Mutations in a minibinder designed against an MmcQ/YjbR family protein

A phenylalanine on a loop marks one side of the binding site on the target, an MmcQ/YjbR family DNA-binding protein from Bacteroidota. Nearby strands present methionines and tryptophans to a helical, 72-residue minibinder. All structures and outcomes here are predictions, untested by experiment.

Target sequence: MSPAETLYHQIAAELPDAVESKMFGAKCLKAPNGKALAMYWKDCMVFKLTGDAAAAALSLDGAQVFTPMDNRPMNGWILVPFDYAERWKGLAEEALAYVRQIEK

Starting binder: DEEETETVRDIIDAFKIFFAIIMDDNDDTDDDDISADTIRSILSSFERELRRNGIRGVEAAIEVLKSIISAA

Backbone model:
């Protein structure tokens, strides 16, 4: 298991209101309301963010709007590379706070 | 061809996470599904990506993607 995947699972365990899940085989973290707050992707994490938290995440070198398909950016989902893994837990906390407010 | 097989798997994995996010973003209390036109557009984009990478089993790969959508 890579260091990135190990840290992903550690963050999932430390985020008390979130649960590890999968959607179509893709690893994700879900809030209590069932909304996905983060995904794991190729040694990176991808966070559902808005407002100042999204802007702060995008300011990190190598972070980007998640674009797994060419020409189809996924607005609101920010990929943050392992180079900024020390930021991942804080970003997950911001994402959880955000998605919990989304009406389901 | 092992290189082609890995490329196809990477493209399918990208579709899976893309579709997962799309489904999660569109899941609300009163609306259930992505339109048929949007699904066709997504499948066309992946078909083009497969062909751009020189993949020969495009029809089979598309059927895998369709089965993932149907399971949703």
């Amino acid at each position: 298991m890579s260091p990135a995947e190990t840290l992903y699972h550690q963050i999932a365990a430390e985020l008390p209101d979130a649960v590890e899940s999968k959607m179509f085989g893709a690893k994700c973290l879900k809030a209590p309301n069932g909304k996905a707050l983060a995904m794991y992707w190729k040694d990176c994490m991808v966070f559902k963010l808005t407002g100042d938290a999204a802007a702060a995440a995008l300011s990190l070198d190598g972070a980007q709007v998640f674009t797994p398909m060419d020409n189809r950016p996924m607005n609101g989902w920010i990929l943050v590379p392992f180079d900024y893994a020390e930021r991942w837990k804080g970003l997950a906390e911001e994402a959880l706070a955000y998605v919990r407010q989304i009406e389901k | 061809d092992e290189e082609e097989t890995e490329t196809v798997r990477d493209i399918i994995d990208a579709f899976k996470i893309f579709f997962a996010i799309i489904m999660d973003d569109n899941d609300d209390t009163d609306d259930d599904d992505i339109s048929a036109d949007t699904i066709r557009s997504i499948l066309s984009s992946f078909e083009r990506e497969l062909r751009r990478n020189g993949i020969r089993g495009v029809e089979a790969a598309i059927e895998v993607l369709k089965s993932i959508i149907s399971a949703a």

The binder lays its first helix across the strands, while its second helix meets the loop bearing target Met69 and Arg72. Each variant is compared with the parent sequence, meaning the best design so far. Mutations always refer to the binder.

The D25N and A72M variant ranks far worse and yields no reliable model of the complex. In the parent sequence, binder Asp25 forms a salt bridge with target Lys48, and the terminal Ala72 touches target Phe24. Losing the charge pair or crowding the phenylalanine could each be responsible.

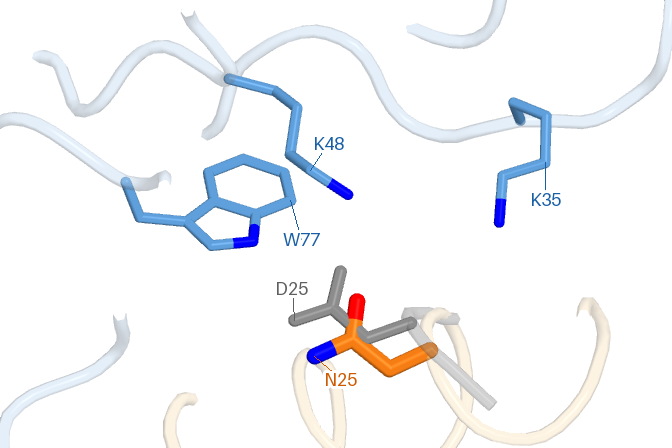
D25N near target Lys35, Lys48 and Trp77, with the old side chain gray, the new one orange and target residues blue. These views use one predicted model apiece and draw its polar contacts as dashes; the text goes by what most predictions agree on, which may be fewer bonds.

Together, K16R and D24N are expected to enhance affinity. Lys16 in the first helix only grazes target Phe24, whereas arginine lies against Phe24 and Gly25 and hydrogen-bonds to the Phe24 backbone. Binder Asn24 keeps the aspartate's contacts with target Met23, Lys35 and Ala36. The arginine's added contacts offer a plausible explanation, though neither mutation is isolated. Both enter the parent sequence.

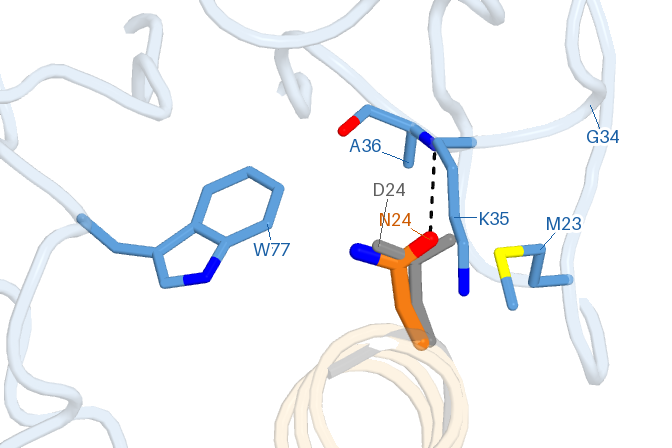
D24N among target Met23, Gly34, Lys35, Ala36 and Trp77.

R16A with A20V comes out far behind in the prediction. Alanine gives up the arginine's hydrogen bond and most of its contact with the target loop. Val20 touches target Phe24 as well as Met23, but binder Asn24 loses Met23, suggesting that the branched side chain may disturb the local fit.

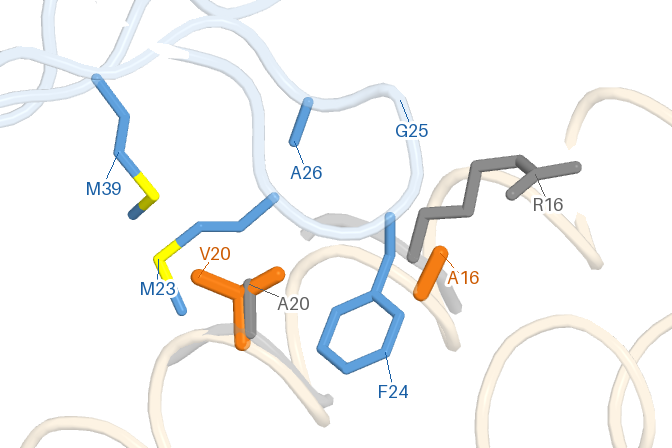
A20V and R16A beside target Met23, Phe24 and Gly25.

The pairing of D27E and I68K underperforms in silico. Glu27 preserves the aspartate's salt bridge to target Lys35, but Lys68 in the third helix lacks the isoleucine's steady contact with target Phe24. Removing a hydrophobic partner from that ring is the likelier cost, even though other binder residues come into contact with it.

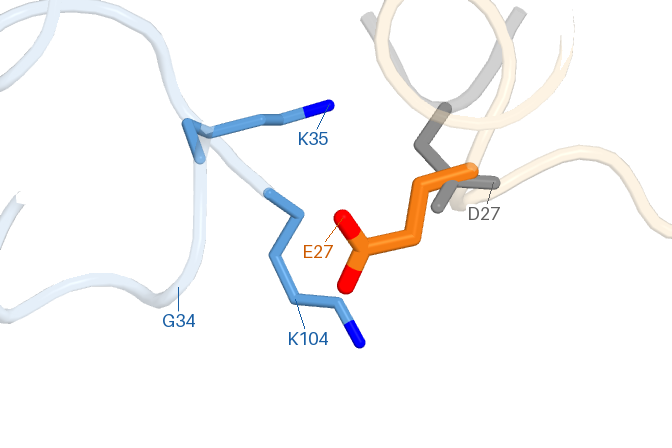
D27E near target Gly34, Lys35 and Lys104.

Combining I21K with D27E ranks far worse, and no dependable binding mode emerges. Binder Ile21 normally sits among target Met39, Phe66, Met74 and Trp77. A lysine there would probably have to bury its charge among nonpolar side chains.

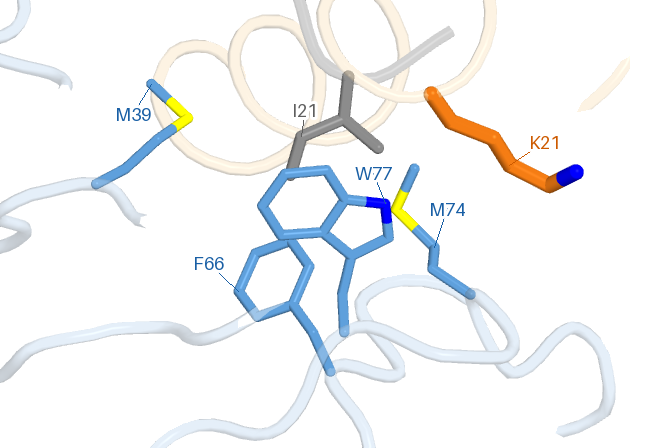
I21K among target Met39, Phe66, Met74 and Trp77.

A14G and R52Q are jointly expected to reduce affinity. Glycine removes the methyl group that rests on target Trp41 and is generally less favorable in a helix. Gln52, in the second helix, loses the arginine's salt bridge to target Asp70. This variant alone cannot separate the two effects.

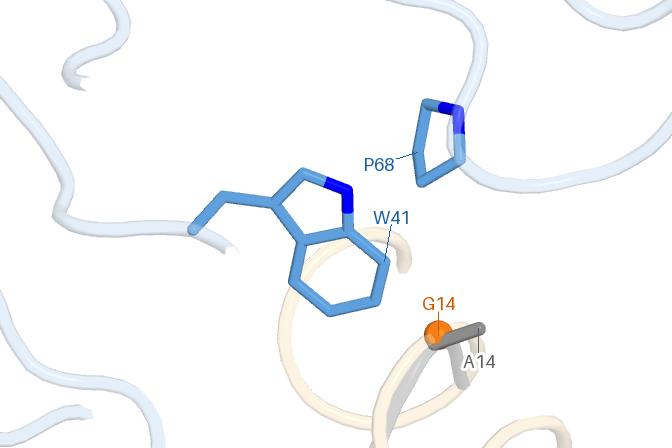
A14G beside target Trp41 and Pro68.

With D32E and R52G, the ranking is essentially unchanged, and the parent sequence stays. Binder loop position 32 has no steady target contact with either side chain. Gly52 also abandons target Asp70, so that salt bridge appears dispensable, which points to A14G as the more probable liability in the preceding variant.

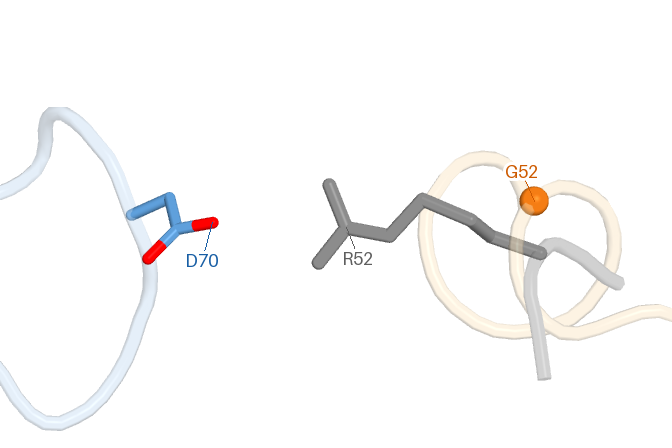
R52G near target Asp70.

The variant carrying A14R and R40D outperforms the parent sequence in silico. Arg14 retains the alanine's contact with target Trp41 and extends to Pro68, hydrogen-bonding to its backbone. Arginine may suit this spot because it combines an aliphatic stem with a polar tip. Binder position 40 has no steady target contact before or after, although an indirect contribution remains possible. Both mutations are carried forward.

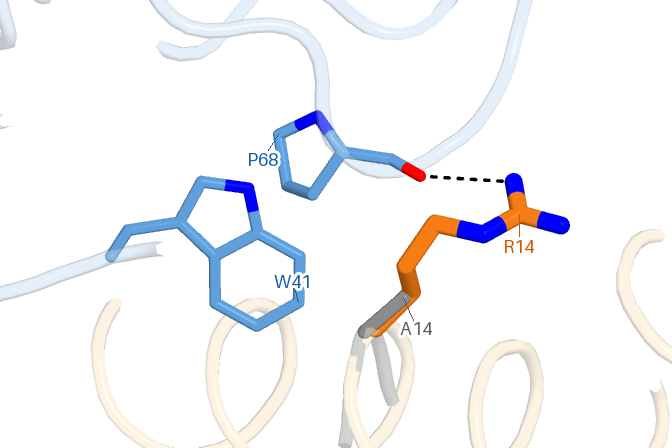
A14R beside target Trp41 and Pro68.

D13P plus I21T is expected to hurt greatly. Pro13 still touches target Trp41, as the aspartate does, but proline interrupts a helix's backbone hydrogen bonding. The smaller, more polar Thr21 keeps target Met39, Met74 and Trp77 while losing Phe66. Either could weaken the fit of the first helix.

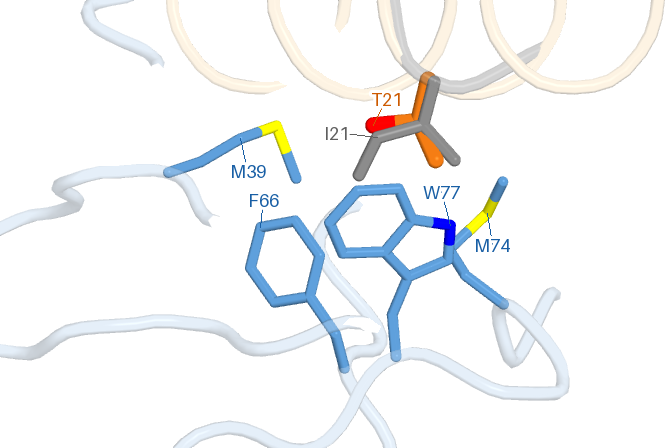
I21T among target Met39, Phe66, Met74 and Trp77.

Introducing I22E and D28E gives a design that ranks worse. Glu22 stays against target Met74, placing a charge where isoleucine offers a nonpolar surface. In the binder loop, Asp28 pairs with target Lys35 and touches Ile102, whereas Glu28 loses the salt bridge and only brushes Ile102 and Glu103. Keeping the charge is apparently not enough to keep the geometry.

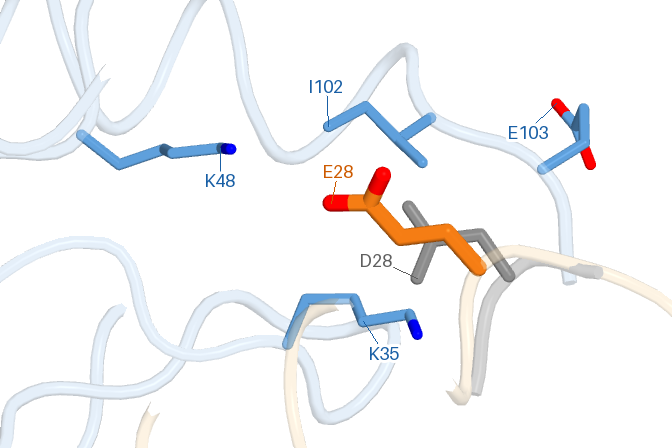
D28E near target Lys35, Lys48, Ile102 and Glu103.

R52H with I68T comes out behind in the prediction. His52 loses the salt bridge to target Asp70, which earlier seemed expendable. Thr68 still meets target Phe24 but offers less nonpolar surface than isoleucine, and binder Arg16 loses its hydrogen bond to that residue. A poorer fit around the phenylalanine is the more likely cause.

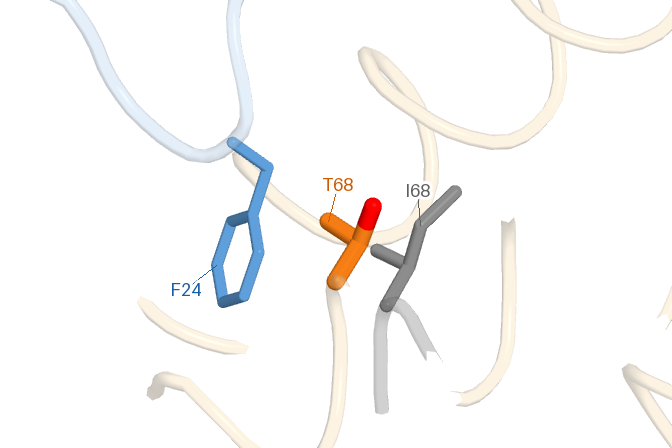
I68T beside target Phe24.

A large reduction in affinity is expected for I21W with I68L. Trp21 contacts target Met74 and Trp77 but loses Met39 and Phe66, as though too bulky to settle where isoleucine sits. Leu68 only skims target Phe24, and the binder's Asn24 and Asp28 lose their bonds to target Lys35. Hydrophobicity without the matching shape seems insufficient.

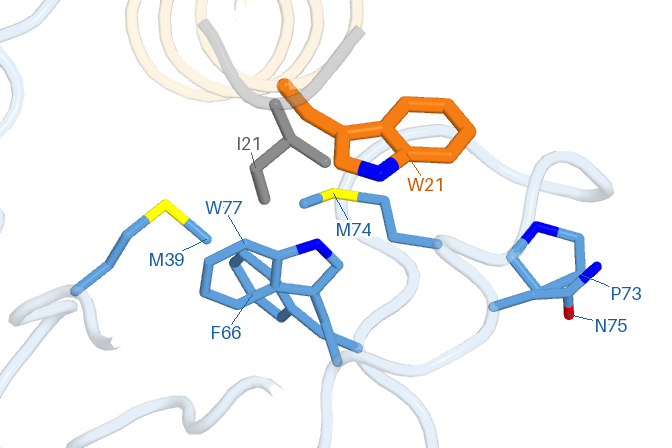
I21W with target Met39, Phe66, Met74 and Trp77.

The A20L and S45L variant underperforms in silico. Leu20 reaches beyond target Met23 to Ala26, Cys28 and Met39, but binder Ile17 and Asn24 each give up a contact, which suggests crowding. In the second helix, Leu45 touches target Arg72 but cannot supply the serine's side-chain hydrogen bond to it.

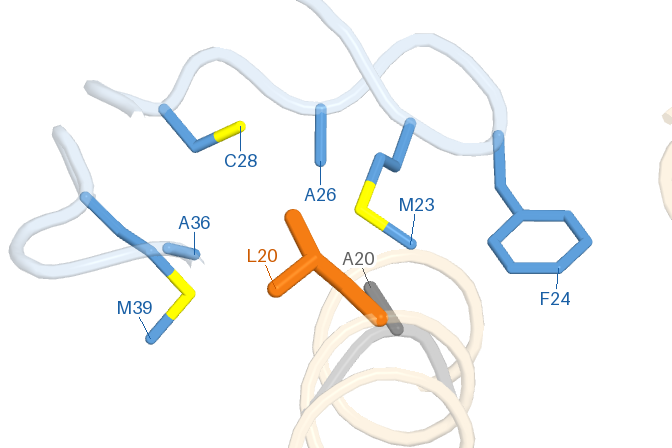
A20L among target Met23, Ala26, Cys28 and Met39.

I17K alongside D27N ranks far worse. Lys17 keeps the isoleucine's contacts with target Ala26, Met39, Trp41 and Phe66, losing Pro68. Asn27 gains a backbone hydrogen bond to target Lys35, which the aspartate now only brushes. These modest contact changes do not explain the size of the drop, but a charge in the hydrophobic patch plausibly does.

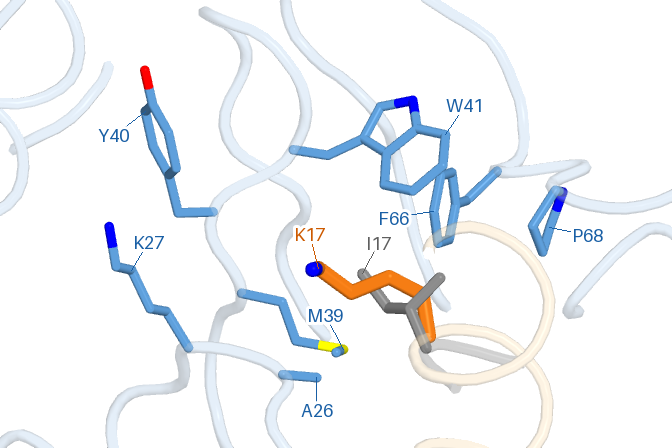
I17K among target Ala26, Met39, Trp41, Phe66 and Pro68.

When D13R accompanies I21T, the design falls far behind in the prediction. Arg13 maintains contact with target Trp41 but brings positive charge close to Lys42. Thr21 this time loses both target Met39 and Phe66. Its recurrence implicates the threonine, although charge repulsion may add to the cost.

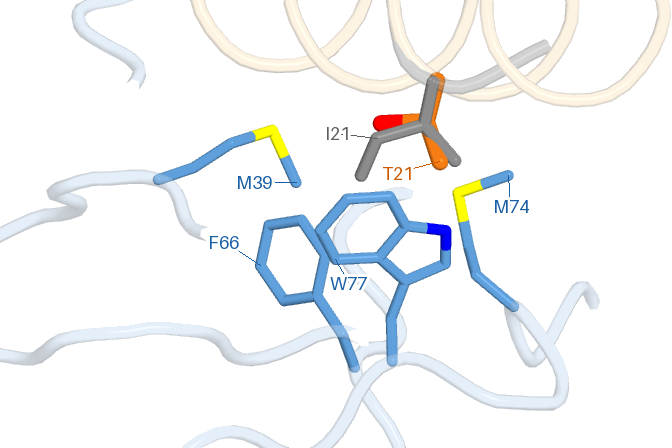
I21T with target Met39, Phe66, Met74 and Trp77.

D13G and R14Y together are expected to hurt substantially. Gly13 loses most of the aspartate's contact with target Trp41 and may loosen the helix. Tyr14 keeps target Trp41 and Pro68, adds Phe66, and shifts the hydrogen bond from the backbone of Pro68 to that of Thr67. Elsewhere, binder Asp28 loses its salt bridge to target Lys35. The tyrosine's own effect remains unclear.

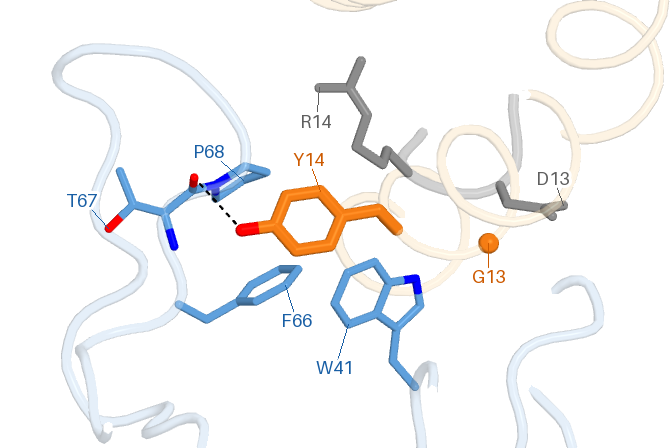
R14Y and D13G near target Trp41, Phe66, Thr67 and Pro68.

F18M with I69V comes out ahead in the prediction. Met18 retains the phenylalanine's contacts with target Pro68, Arg72 and Met74 but releases Met69, while binder Glu49 and Ile42 gain contacts with target Met69 and Arg72, respectively. A flexible side chain may accommodate this loop better than a rigid ring. Binder position 69 has no steady target contact in either form, but its contribution cannot be excluded. Both mutations are retained.

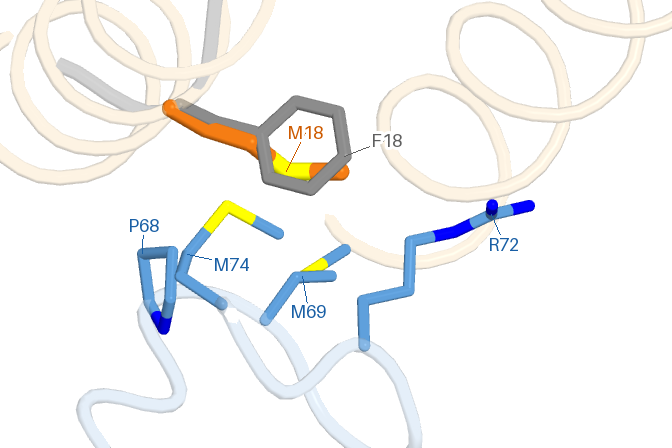
F18M among target Pro68, Met69, Arg72 and Met74.

This last variant is the best overall, carrying A14R, K16R, F18M, D24N, R40D and I69V. It ranks far better than the starting design, and its interface is predicted with confidence.

Final binder: DEEETETVRDIIDRFRIMFAIIMNDNDDTDDDDISADTIDSILSSFERELRRNGIRGVEAAIEVLKSIVSAA

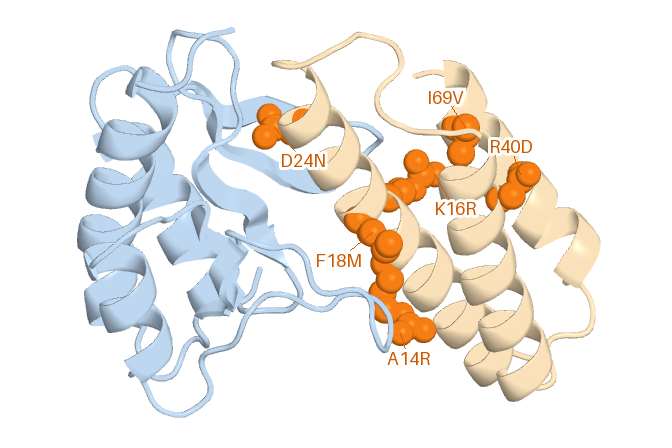
The final complex, with the target pale blue, the binder pale orange and side chains that differ from the start as orange spheres.

The predictions favor a binder that seats medium-sized hydrophobic side chains on the target's strands: Ile17 against Ala26, Met39, Trp41 and Phe66, and Ile21 against Met39, Phe66, Met74 and Trp77. Around these, they favor a small Ala20 beside target Met23, a flexible Met18 toward target Pro68 and Met74, and binder Asp13 and Arg14 against target Trp41. Target Phe24 is best served by hydrophobic neighbors, including binder Phe19 and Ile68, with Arg16 bonding to its backbone.

At the margins, the favored design pairs binder Asp10, Asp25 and Asp28 with target Lys42, Lys48 and Lys35, respectively. Binder Asn24 hydrogen-bonds to target Lys35 and Ala36, and binder Ser41 and Ser45 to target Arg72, whereas a salt bridge to target Asp70 appears optional. Because mutations come in pairs, individual preferences remain inferences. With that limit, the predictions argue against charge at binder positions 17, 21 and 22, polar or oversized residues at 21, added bulk at 20, replacing Ile68, and glycine or proline where the first helix crosses target Trp41.